Side-chain swaps in a minibinder for an archaeal PUA domain protein

The target is a PUA domain-containing protein from unclassified Candidatus Bathyarchaeota.

Target sequence: MKILAKAEAINSFAKLFDAELNLDERFVVKRANRYFLLNRELKELAKACEKWLYVGTYLGKVKGGEFHPSFPLLFMIAEKAKNKITVDDKSAWLFVCGRDLFKEGILKIEGSRRKGDYTLVFNRYGECLGYGQIVKDLEKLKGGFAVKNLLDIGDFLRRERPRSSRSLKF

Starting binder: EPFLKEIFELAVSRYSGVDVEDDDDLFELLFFAAMTGSSSLSSKKTEVIFFDDKGQFAVLIKN

Computed backbone of the complex, before any changes:
Amino acid sequence: MKILAKAEAINSFAKLFDAELNLDERFVVKRANRYFLLNRELKELAKACEKWLYVGTYLGKVKGGEFHPSFPLLFMIAEKAKNKITVDDKSAWLFVCGRDLFKEGILKIEGSRRKGDYTLVFNRYGECLGYGQIVKDLEKLKGGFAVKNLLDIGDFLRRERPRSSRSLKF
Amino acid sequence: EPFLKEIFELAVSRYSGVDVEDDDDLFELLFFAAMTGSSSLSSKKTEVIFFDDKGQFAVLIKN
């Protein structure tokens, strides 16, 4: 059995957005199903102390055969991605509330406009809010449902609250 | 102005004073806390060491 290159999984995910990350395999660490990006200093510290829970930048995890990115990784991808859409203020708010994007709220489309392709979602100030999947060819779409919300930063505001302080164990 | 920073602050504040159960949530919340200058997140078993201005850090398992 051959172990896949750790950086390849991350770089392949970035390519969905037409982004060439080219992460260095020497600095990508996999622990169980989770991926981290280290710098040289943190890599040396990780070798010296085996009792690390977390080092560097969390990139994401593989679960059910699928890669699930972290927001730190999405922000790294945002710096290099060619597939981007920019939305108006109302649509940005609705998107971070978990709603899909409608064509009427899209201010700018960069890169792919093709059904099935992935794109990053930005507010008009250039901040990446998450990503989605184009549901119809945007060139021909006159209005309505345009991009399915696959991940948005507002999810952390909607998640069920952790148990009370009485539930200190699990 | 900084739309994301307000979201980061709100997300971190939801977990203030409680242990974060899910390791993935902890890892992302630690990043959000670093981006806002917050240190309100913790675990009984861990100590966070903030390492640089890129938001990289280490979490040690306390003895």

Every structure and binding outcome described here is a computer prediction, not a measurement.

1. Every swap alters the binder's parent sequence, the best design so far. Helix 1 residue Leu4 touches the target's Phe75, Glu127 and Ile153, while Arg14 hydrogen-bonds to the target backbone at Phe156, Leu157 and Arg159. Would glutamate in place of Leu4, with alanine in place of Arg14, be a gain or a loss for binding? Result: A large predicted loss, so the parent stays. The candidate cannot be placed reliably on the target. Charge in a greasy site and the removal of a hydrogen-bond donor could each be responsible.

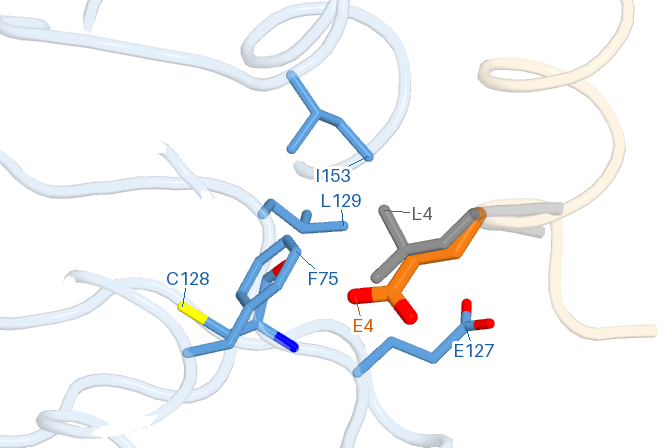
Glutamate in place of Leu4 near the target's Phe75, Glu127 and Ile153, with the old side chain gray, the new one orange and target residues blue. Throughout, dashed lines are the polar contacts of just the one model drawn; the discussion ignores those that don't recur across predictions.

2. Loop residue Glu21 has no lasting contact, while Ile61 in strand 2 pairs its backbone with the target's Lys51 and touches Leu53. Tell me if aspartate in place of Glu21, with asparagine in place of Ile61, compromises binding. Result: No, predicted binding is about the same, and the parent stays. Asp21 remains free, and Asn61 keeps only the Leu53 contact, suggesting that this strand end needs no hydrophobic side chain.

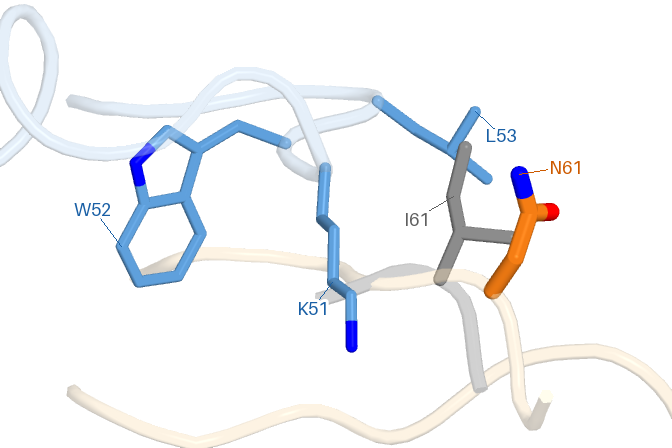
Asparagine in place of Ile61, beside the target's Lys51, Trp52 and Leu53.

3. Phe31 in helix 2 rests on the target's Pro72 and Phe75, and Ala58 in strand 2 on its Trp52 and Val55. Would you keep or drop a candidate with isoleucine in place of both? Result: Either way; predicted binding hardly shifts, and the parent stays. Ile31 trades the target's Phe75 for Tyr58, while Ile58 also reaches its Leu45. A loss and a gain may be cancelling.

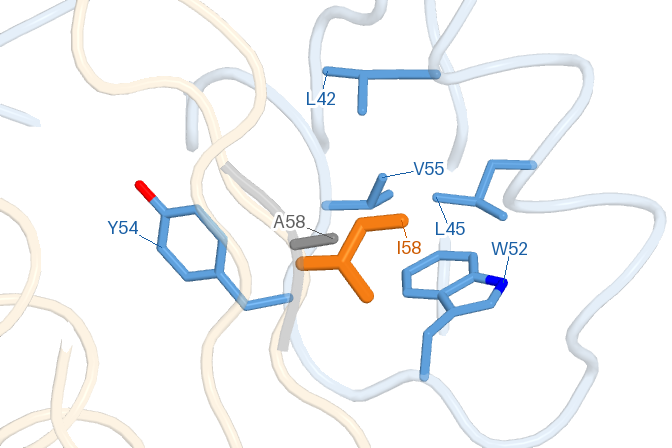
Isoleucine in place of Ala58, among the target's Leu45, Trp52 and Val55.

4. Phe31 still meets the target's Pro72 and Phe75, and Ile61 its Lys51 and Leu53. With tyrosine in place of Phe31 and glutamate in place of Ile61, is the candidate a tighter or a looser binder than the parent? Result: Tighter, as modelled, and both swaps carry forward. Tyr31 preserves the ring contacts, and Glu61 retains the backbone bond to the target's Lys51. An acid near that lysine might help, but no salt bridge appears, and the contacts leave the gain unexplained.

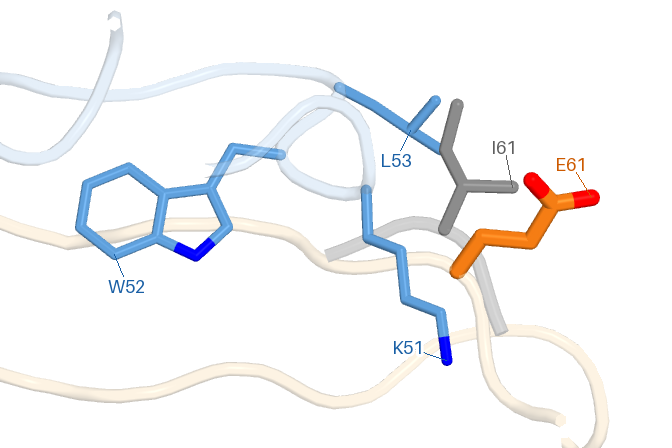
Glutamate in place of Ile61, beside the target's Lys51 and Leu53.

5. The binder's Glu1 bonds through its backbone to the target's Tyr125, Arg14 engages the target's Leu157 and Arg159, and Asp24 in helix 2 forms salt bridges with its Arg34 and Lys61. Would you kindly say whether asparagine in place of Glu1, tyrosine in place of Arg14 and glutamine in place of Asp24 improve on the parent? Result: No, a large predicted step backward; the parent stays. Asn1 and Tyr14 only graze the target. Neutral Gln24 hydrogen-bonds to its Lys61 but cannot form salt bridges. Weaker polar anchoring at several sites is the likely cost.

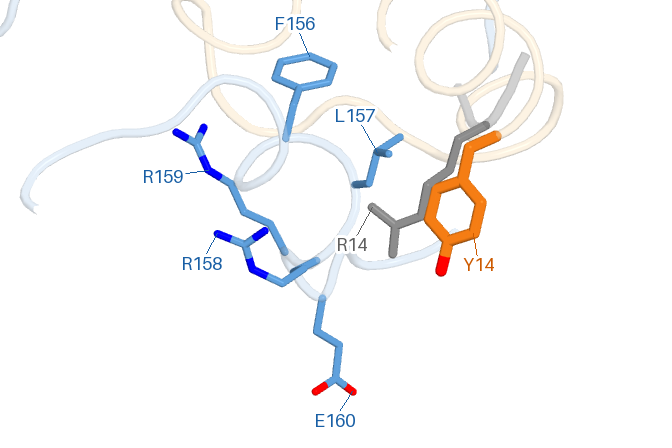
Tyrosine in place of Arg14, by the target's Phe156, Leu157 and Arg159.

6. Pro2 touches the target's Tyr125, and Arg14 bonds to its Arg159 backbone. Glu28 in helix 2 lies against the target's Tyr58, Ser70 and Phe156 and bonds to its Phe71 backbone. With serine in place of Pro2, lysine in place of Arg14 and asparagine in place of Glu28, is binding tightened or loosened? Result: Tightened, by the look of the prediction, and all three carry forward. Ser2 hydrogen-bonds to the target's Glu127, Lys14 to its backbone at Phe156, Leu157 and Arg159, and Asn28 keeps the Phe71 bond. Lysine plausibly suits the carbonyls at that target helix's end, and a neutral amide the aromatic surroundings, though no swap is isolated.

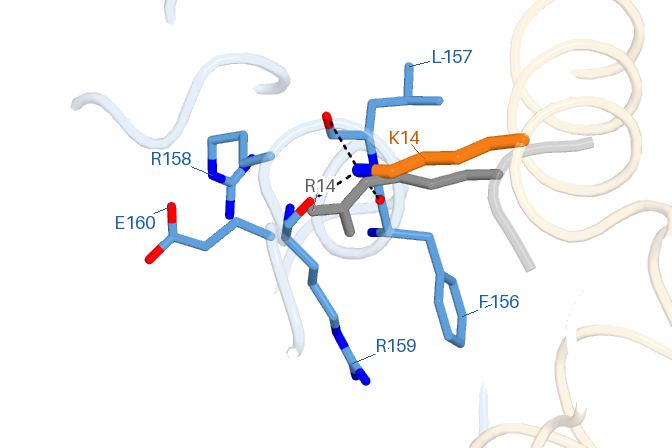
Lysine in place of Arg14, by the target's Phe156, Leu157 and Arg159.

7. Leu29 in helix 2 touches the target's Phe156, and loop residue Phe51 its Leu42 and Trp52. Would tryptophan in place of Leu29, with methionine in place of Phe51, be a gain or a loss? Result: A large computed loss; the parent stays. Trp29 still meets the target's Phe156, but Met51 finds no stable partner and the binder shifts. Either the added bulk or the missing ring could unsettle it.

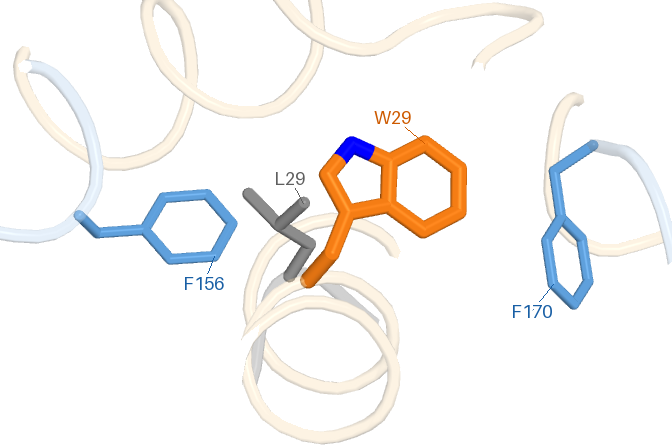
Tryptophan in place of Leu29, with the target's Phe156 and Phe170.

8. Ala11 in helix 1 grazes the target's Phe156 and Leu157, Tyr31 covers its Pro72 and Phe75, and Glu61 touches its Leu53. Tell me if methionine in place of Ala11, isoleucine in place of Tyr31 and tryptophan in place of Glu61 compromise binding. Result: Yes, severely in the prediction; the parent stays. Met11 presses into the target's Ile153, Gly154, Phe156 and Leu157, Ile31 leaves its Phe75, and Trp61 stays on its Leu53. The binder moves and Asn28 loses its hydrogen bond. Since Ile31 was tolerated in candidate 3, crowding by Met11 is a reasonable suspect.

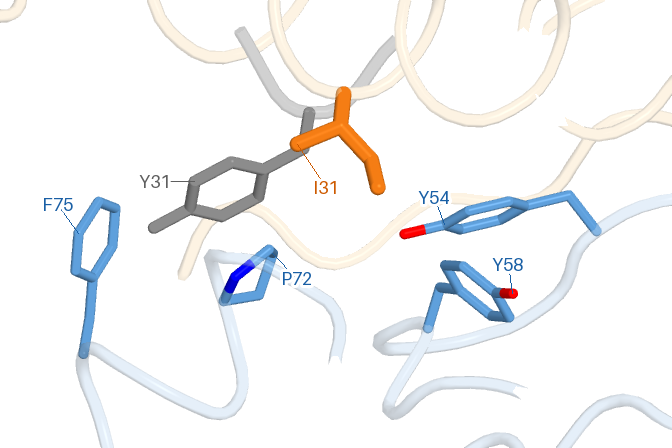
Isoleucine in place of Tyr31, near the target's Tyr54, Tyr58, Pro72 and Phe75.

9. Ile7 in helix 1 contacts the target's Ile153 and Leu157, and Leu60 in strand 2 its Lys51 and Trp52. Would you keep or drop valine in place of Ile7 with tryptophan in place of Leu60? Result: Either way; modelled binding is about level, and the parent stays. Shorter Val7 loses the target's Leu157, while Trp60 adds its Cys49. Position 60 seems to have room to spare.

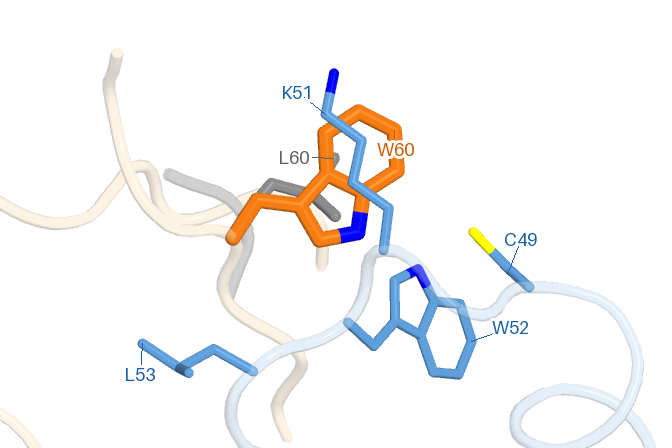
Tryptophan in place of Leu60, beside the target's Cys49, Lys51 and Trp52.

10. The binder's Phe8 touches the target's Phe75, Leu29 its Phe156, and Phe32 its Phe71 and Phe156. Do leucine in place of Phe8, glycine in place of Leu29 and tyrosine in place of Phe32 make a tighter or a looser binder? Result: Far looser, as predicted; the parent stays. No dependable binding arrangement emerges. The swaps shrink or add polarity to a hydrophobic face, and glycine may also weaken helix 2.

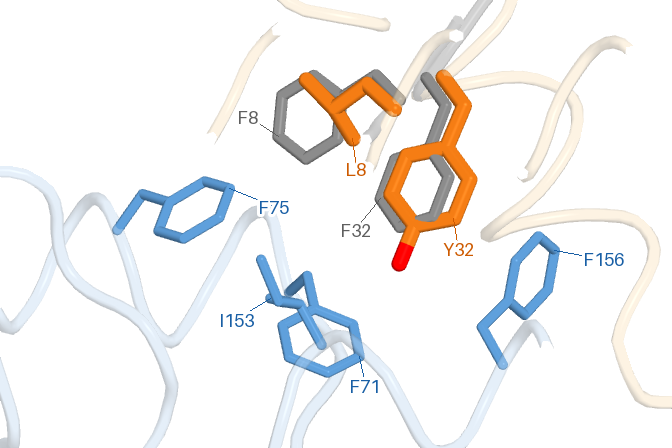
Tyrosine in place of Phe32 and leucine in place of Phe8, with the target's Phe71, Phe75 and Phe156.

11. Asp24 pairs with the target's Arg34 and Lys61, Tyr31 covers its Pro72 and Phe75, and Ala58 meets its Trp52 and Val55. Could you say whether alanine in place of Asp24, aspartate in place of Tyr31 and methionine in place of Ala58 improve on the parent? Result: No, a large step backward in the model; the parent stays. Ala24 loses the salt bridges, and Asp31 gives up the target's Phe75 while hydrogen-bonding to its Tyr54. Met58 adds the target's Leu45, Ala46 and Cys49, which apparently cannot offset the losses on helix 2.

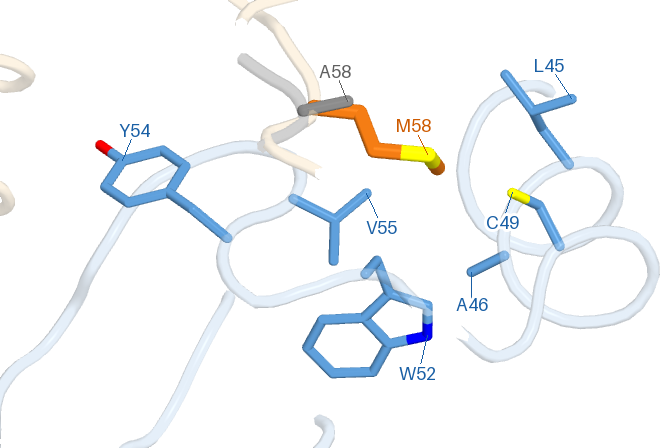
Methionine in place of Ala58, among the target's Leu45, Cys49, Trp52 and Val55.

12. Tyr31 lies on the target's Pro72 and Phe75, while Val59 in strand 2 pairs its backbone with the target's Leu53 and Tyr54. With phenylalanine in place of Tyr31 and alanine in place of Val59, is binding tightened or loosened? Result: Tightened, by the look of the model, and both carry forward. Each keeps its predecessor's contacts, and the binder's Phe57 gains the target's Phe36 and Gly56. The smaller Ala59 may let the strand settle closer, although the restored Phe31 could also contribute.

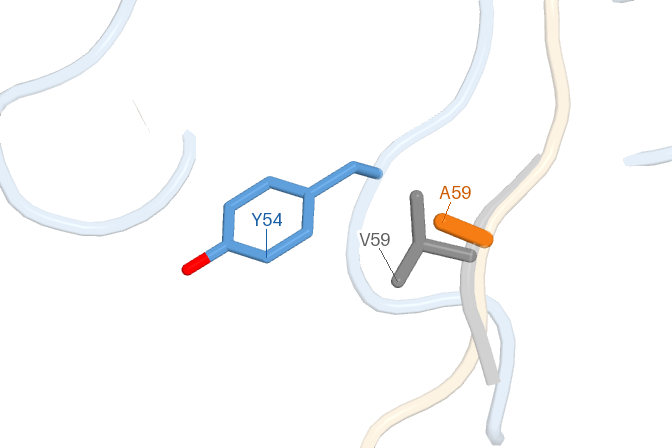
Alanine in place of Val59, against the target's Tyr54.

13. Phe27 in helix 2 nestles among the target's Arg34, Phe36, Tyr54 and Tyr58, and Leu60 touches its Trp52. Would threonine in place of Phe27, with isoleucine in place of Leu60, be a gain or a loss? Result: A large predicted loss; the parent stays. Thr27 reaches only the target's two tyrosines and the binder shifts, although Ile60 adds the target's Cys49 and Lys51. An underfilled aromatic pocket is the likely cause.

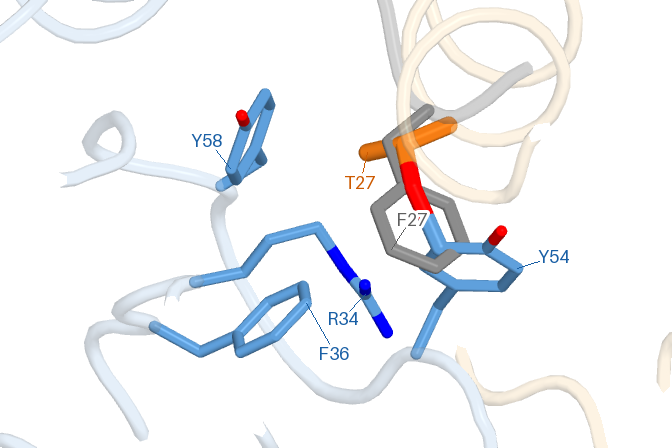
Threonine in place of Phe27, among the target's Arg34, Phe36, Tyr54 and Tyr58.

14. Asp25 in helix 2 forms a salt bridge with the target's Arg159, Ala59 pairs with its strand, and Glu61 touches its Leu53. Tell me if arginine in place of Asp25, with serine in place of both Ala59 and Glu61, compromises binding. Result: Yes, heavily in the prediction; the parent stays. The binder's placement becomes uncertain. Repulsion between Arg25 and the target's Arg159 is plausible, but the serines may share the blame.

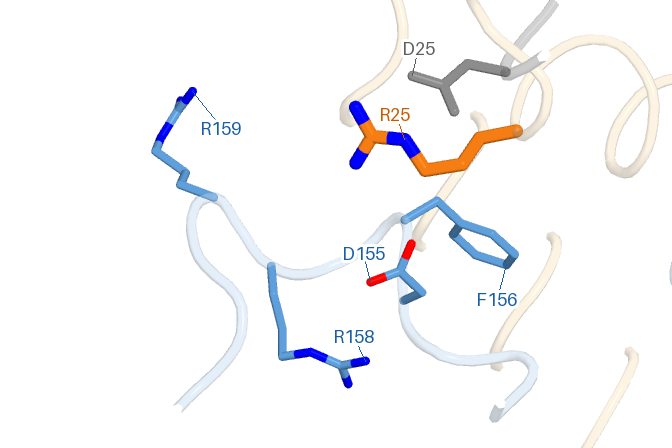
Arginine in place of Asp25, near the target's Asp155, Arg158 and Arg159.

15. Phe57 in strand 2 touches the target's Phe36 and Tyr54 and pairs with its Gly56 backbone; Glu61 touches its Leu53. Would you keep or drop proline in place of Phe57 with leucine in place of Glu61? Result: Drop it; predicted binding suffers greatly, and the parent stays. Neither new residue holds a contact, and the binder is displaced. Proline lacks both the aromatic ring and a backbone NH, so it probably disrupts strand pairing.

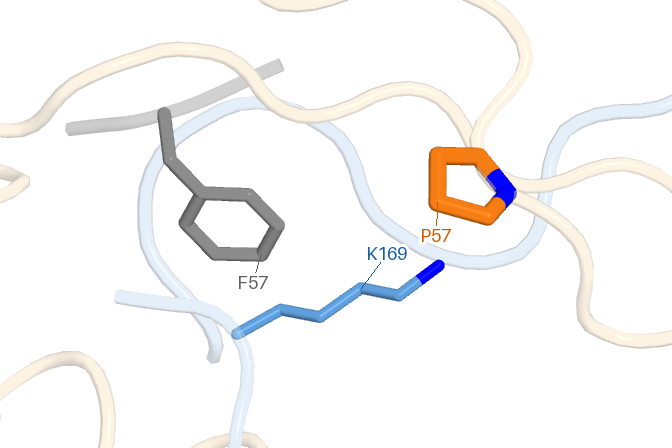
Proline in place of Phe57, with the parent overlaid on the candidate's pose and the target's Lys169 drawn.

16. Ala11 skims the target's Phe156 and Leu157, and Phe31 covers its Pro72 and Phe75. Do serine in place of Ala11 and tryptophan in place of Phe31 make a tighter or a looser binder? Result: Neither; computed affinity roughly matches the parent, which stays. Ser11 remains in light contact, and Trp31 covers the same target residues. A small residue and an aromatic ring, respectively, seem sufficient.

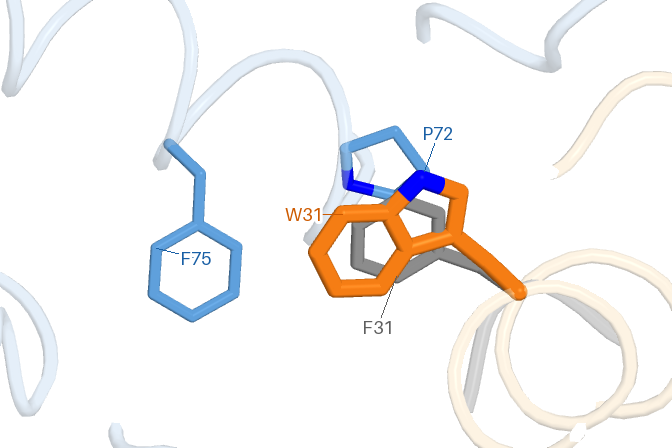
Tryptophan in place of Phe31, against the target's Pro72 and Phe75.

17. Phe27 occupies the pocket lined by the target's Arg34, Phe36, Tyr54 and Tyr58, and Leu60 meets its Trp52. Would you kindly say whether valine in place of Phe27, with isoleucine in place of Leu60, is an improvement? Result: No, a large predicted step backward; the parent stays. Val27 loses the target's Arg34 and Phe36, while Ile60 adds its Cys49. Nonpolar valine fares like threonine, pointing to size, although both candidates also contain Ile60.

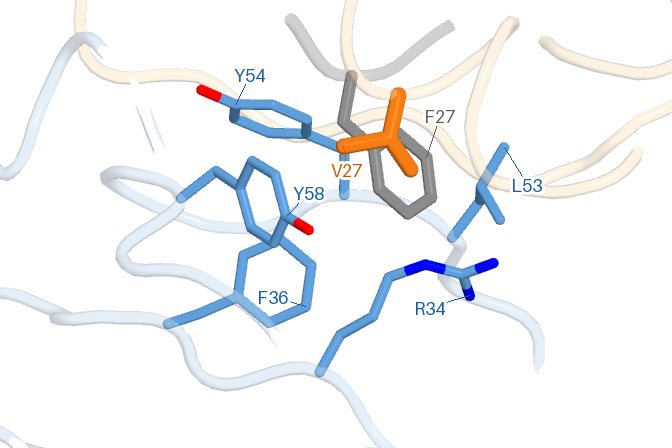
Valine in place of Phe27, among the target's Arg34, Phe36, Tyr54 and Tyr58.

18. Leu4 touches the target's Glu127 and Ile153, Phe31 its Pro72 and Phe75, and Phe32 its Phe71 and Phe156. With phenylalanine in place of Leu4, methionine in place of Phe31 and tyrosine in place of Phe32, is binding tightened or loosened? Result: Much loosened, by the look of the prediction; the parent stays. Phe4 trades the target's Glu127 for Phe75, Met31 loses that Phe75, and Tyr32 loses its Phe71. Poorer aromatic packing by helix 2 may explain the drop.

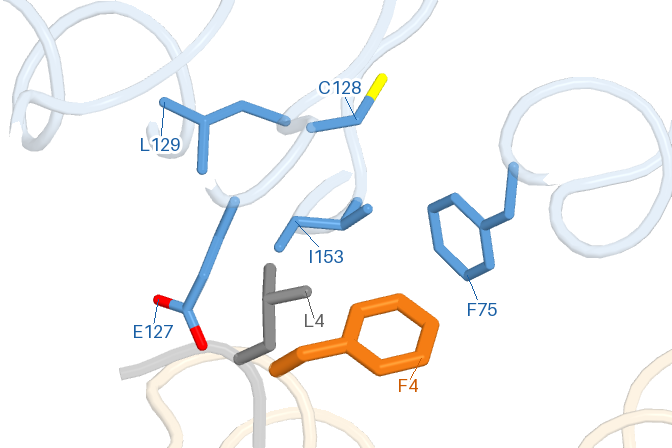
Phenylalanine in place of Leu4, near the target's Phe75, Glu127 and Ile153.

19. Ile7 rests on the target's Ile153 and Leu157, and Phe32 on its Phe71 and Phe156. Would leucine in place of Ile7, with tyrosine in place of Phe32, be a gain or a loss? Result: A large computed loss; the parent stays. Leu7 keeps the same partners, while Tyr32 leaves the target's Phe71 and hydrogen-bonds to its Ile153 backbone, and the binder shifts. Every candidate containing Tyr32 falls sharply, suggesting its hydroxyl fits poorly, though it is never tried alone.

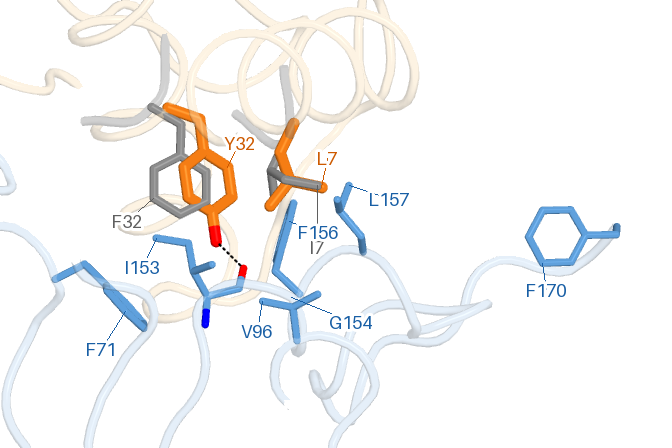
Leucine in place of Ile7 and tyrosine in place of Phe32, near the target's Phe71, Ile153, Phe156 and Leu157.

The best design is candidate 12, predicted to bind far better than the start. It carries Ser2, Lys14, Asn28, Ala59 and Glu61, with position 31 back at phenylalanine.

Final binder: ESFLKEIFELAVSKYSGVDVEDDDDLFNLLFFAAMTGSSSLSSKKTEVIFFDDKGQFAALEKN

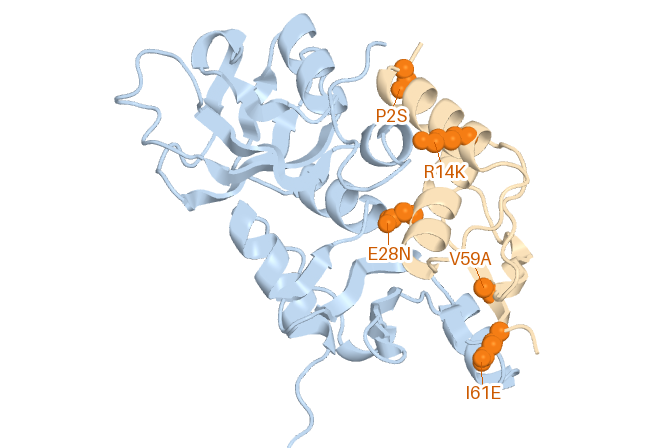
The final complex, with the target pale blue, the binder pale orange and side chains that differ from the start as orange spheres.

For this target, the predictions favor a hydrophobic helical face, mostly on the evidence of combined swaps. The binder's Phe27 fills the pocket by the target's Phe36 and Tyr54, an aromatic at 31 covers its Pro72 and Phe75, and Phe32 meets its Phe71 and Phe156. Aliphatic residues at binder positions 4 and 7 lie against the target's Ile153, with a small residue nearby at 11.

Around that face, they favor Asp24 and Asp25 opposite the target's basic residues, and Ser2, Lys14 and Asn28 for hydrogen bonds. The binder's strand pairs with the target's Leu53 to Gly56 through Phe57 and a small Ala59, while positions 58, 60 and 61 tolerate some variety.

They disfavor small residues at binder position 27, tyrosine at 32, bulk at 11, charge at 4 or 31, and proline at 57, along with losing the acids at 24 and 25 or the basic side chain at 14.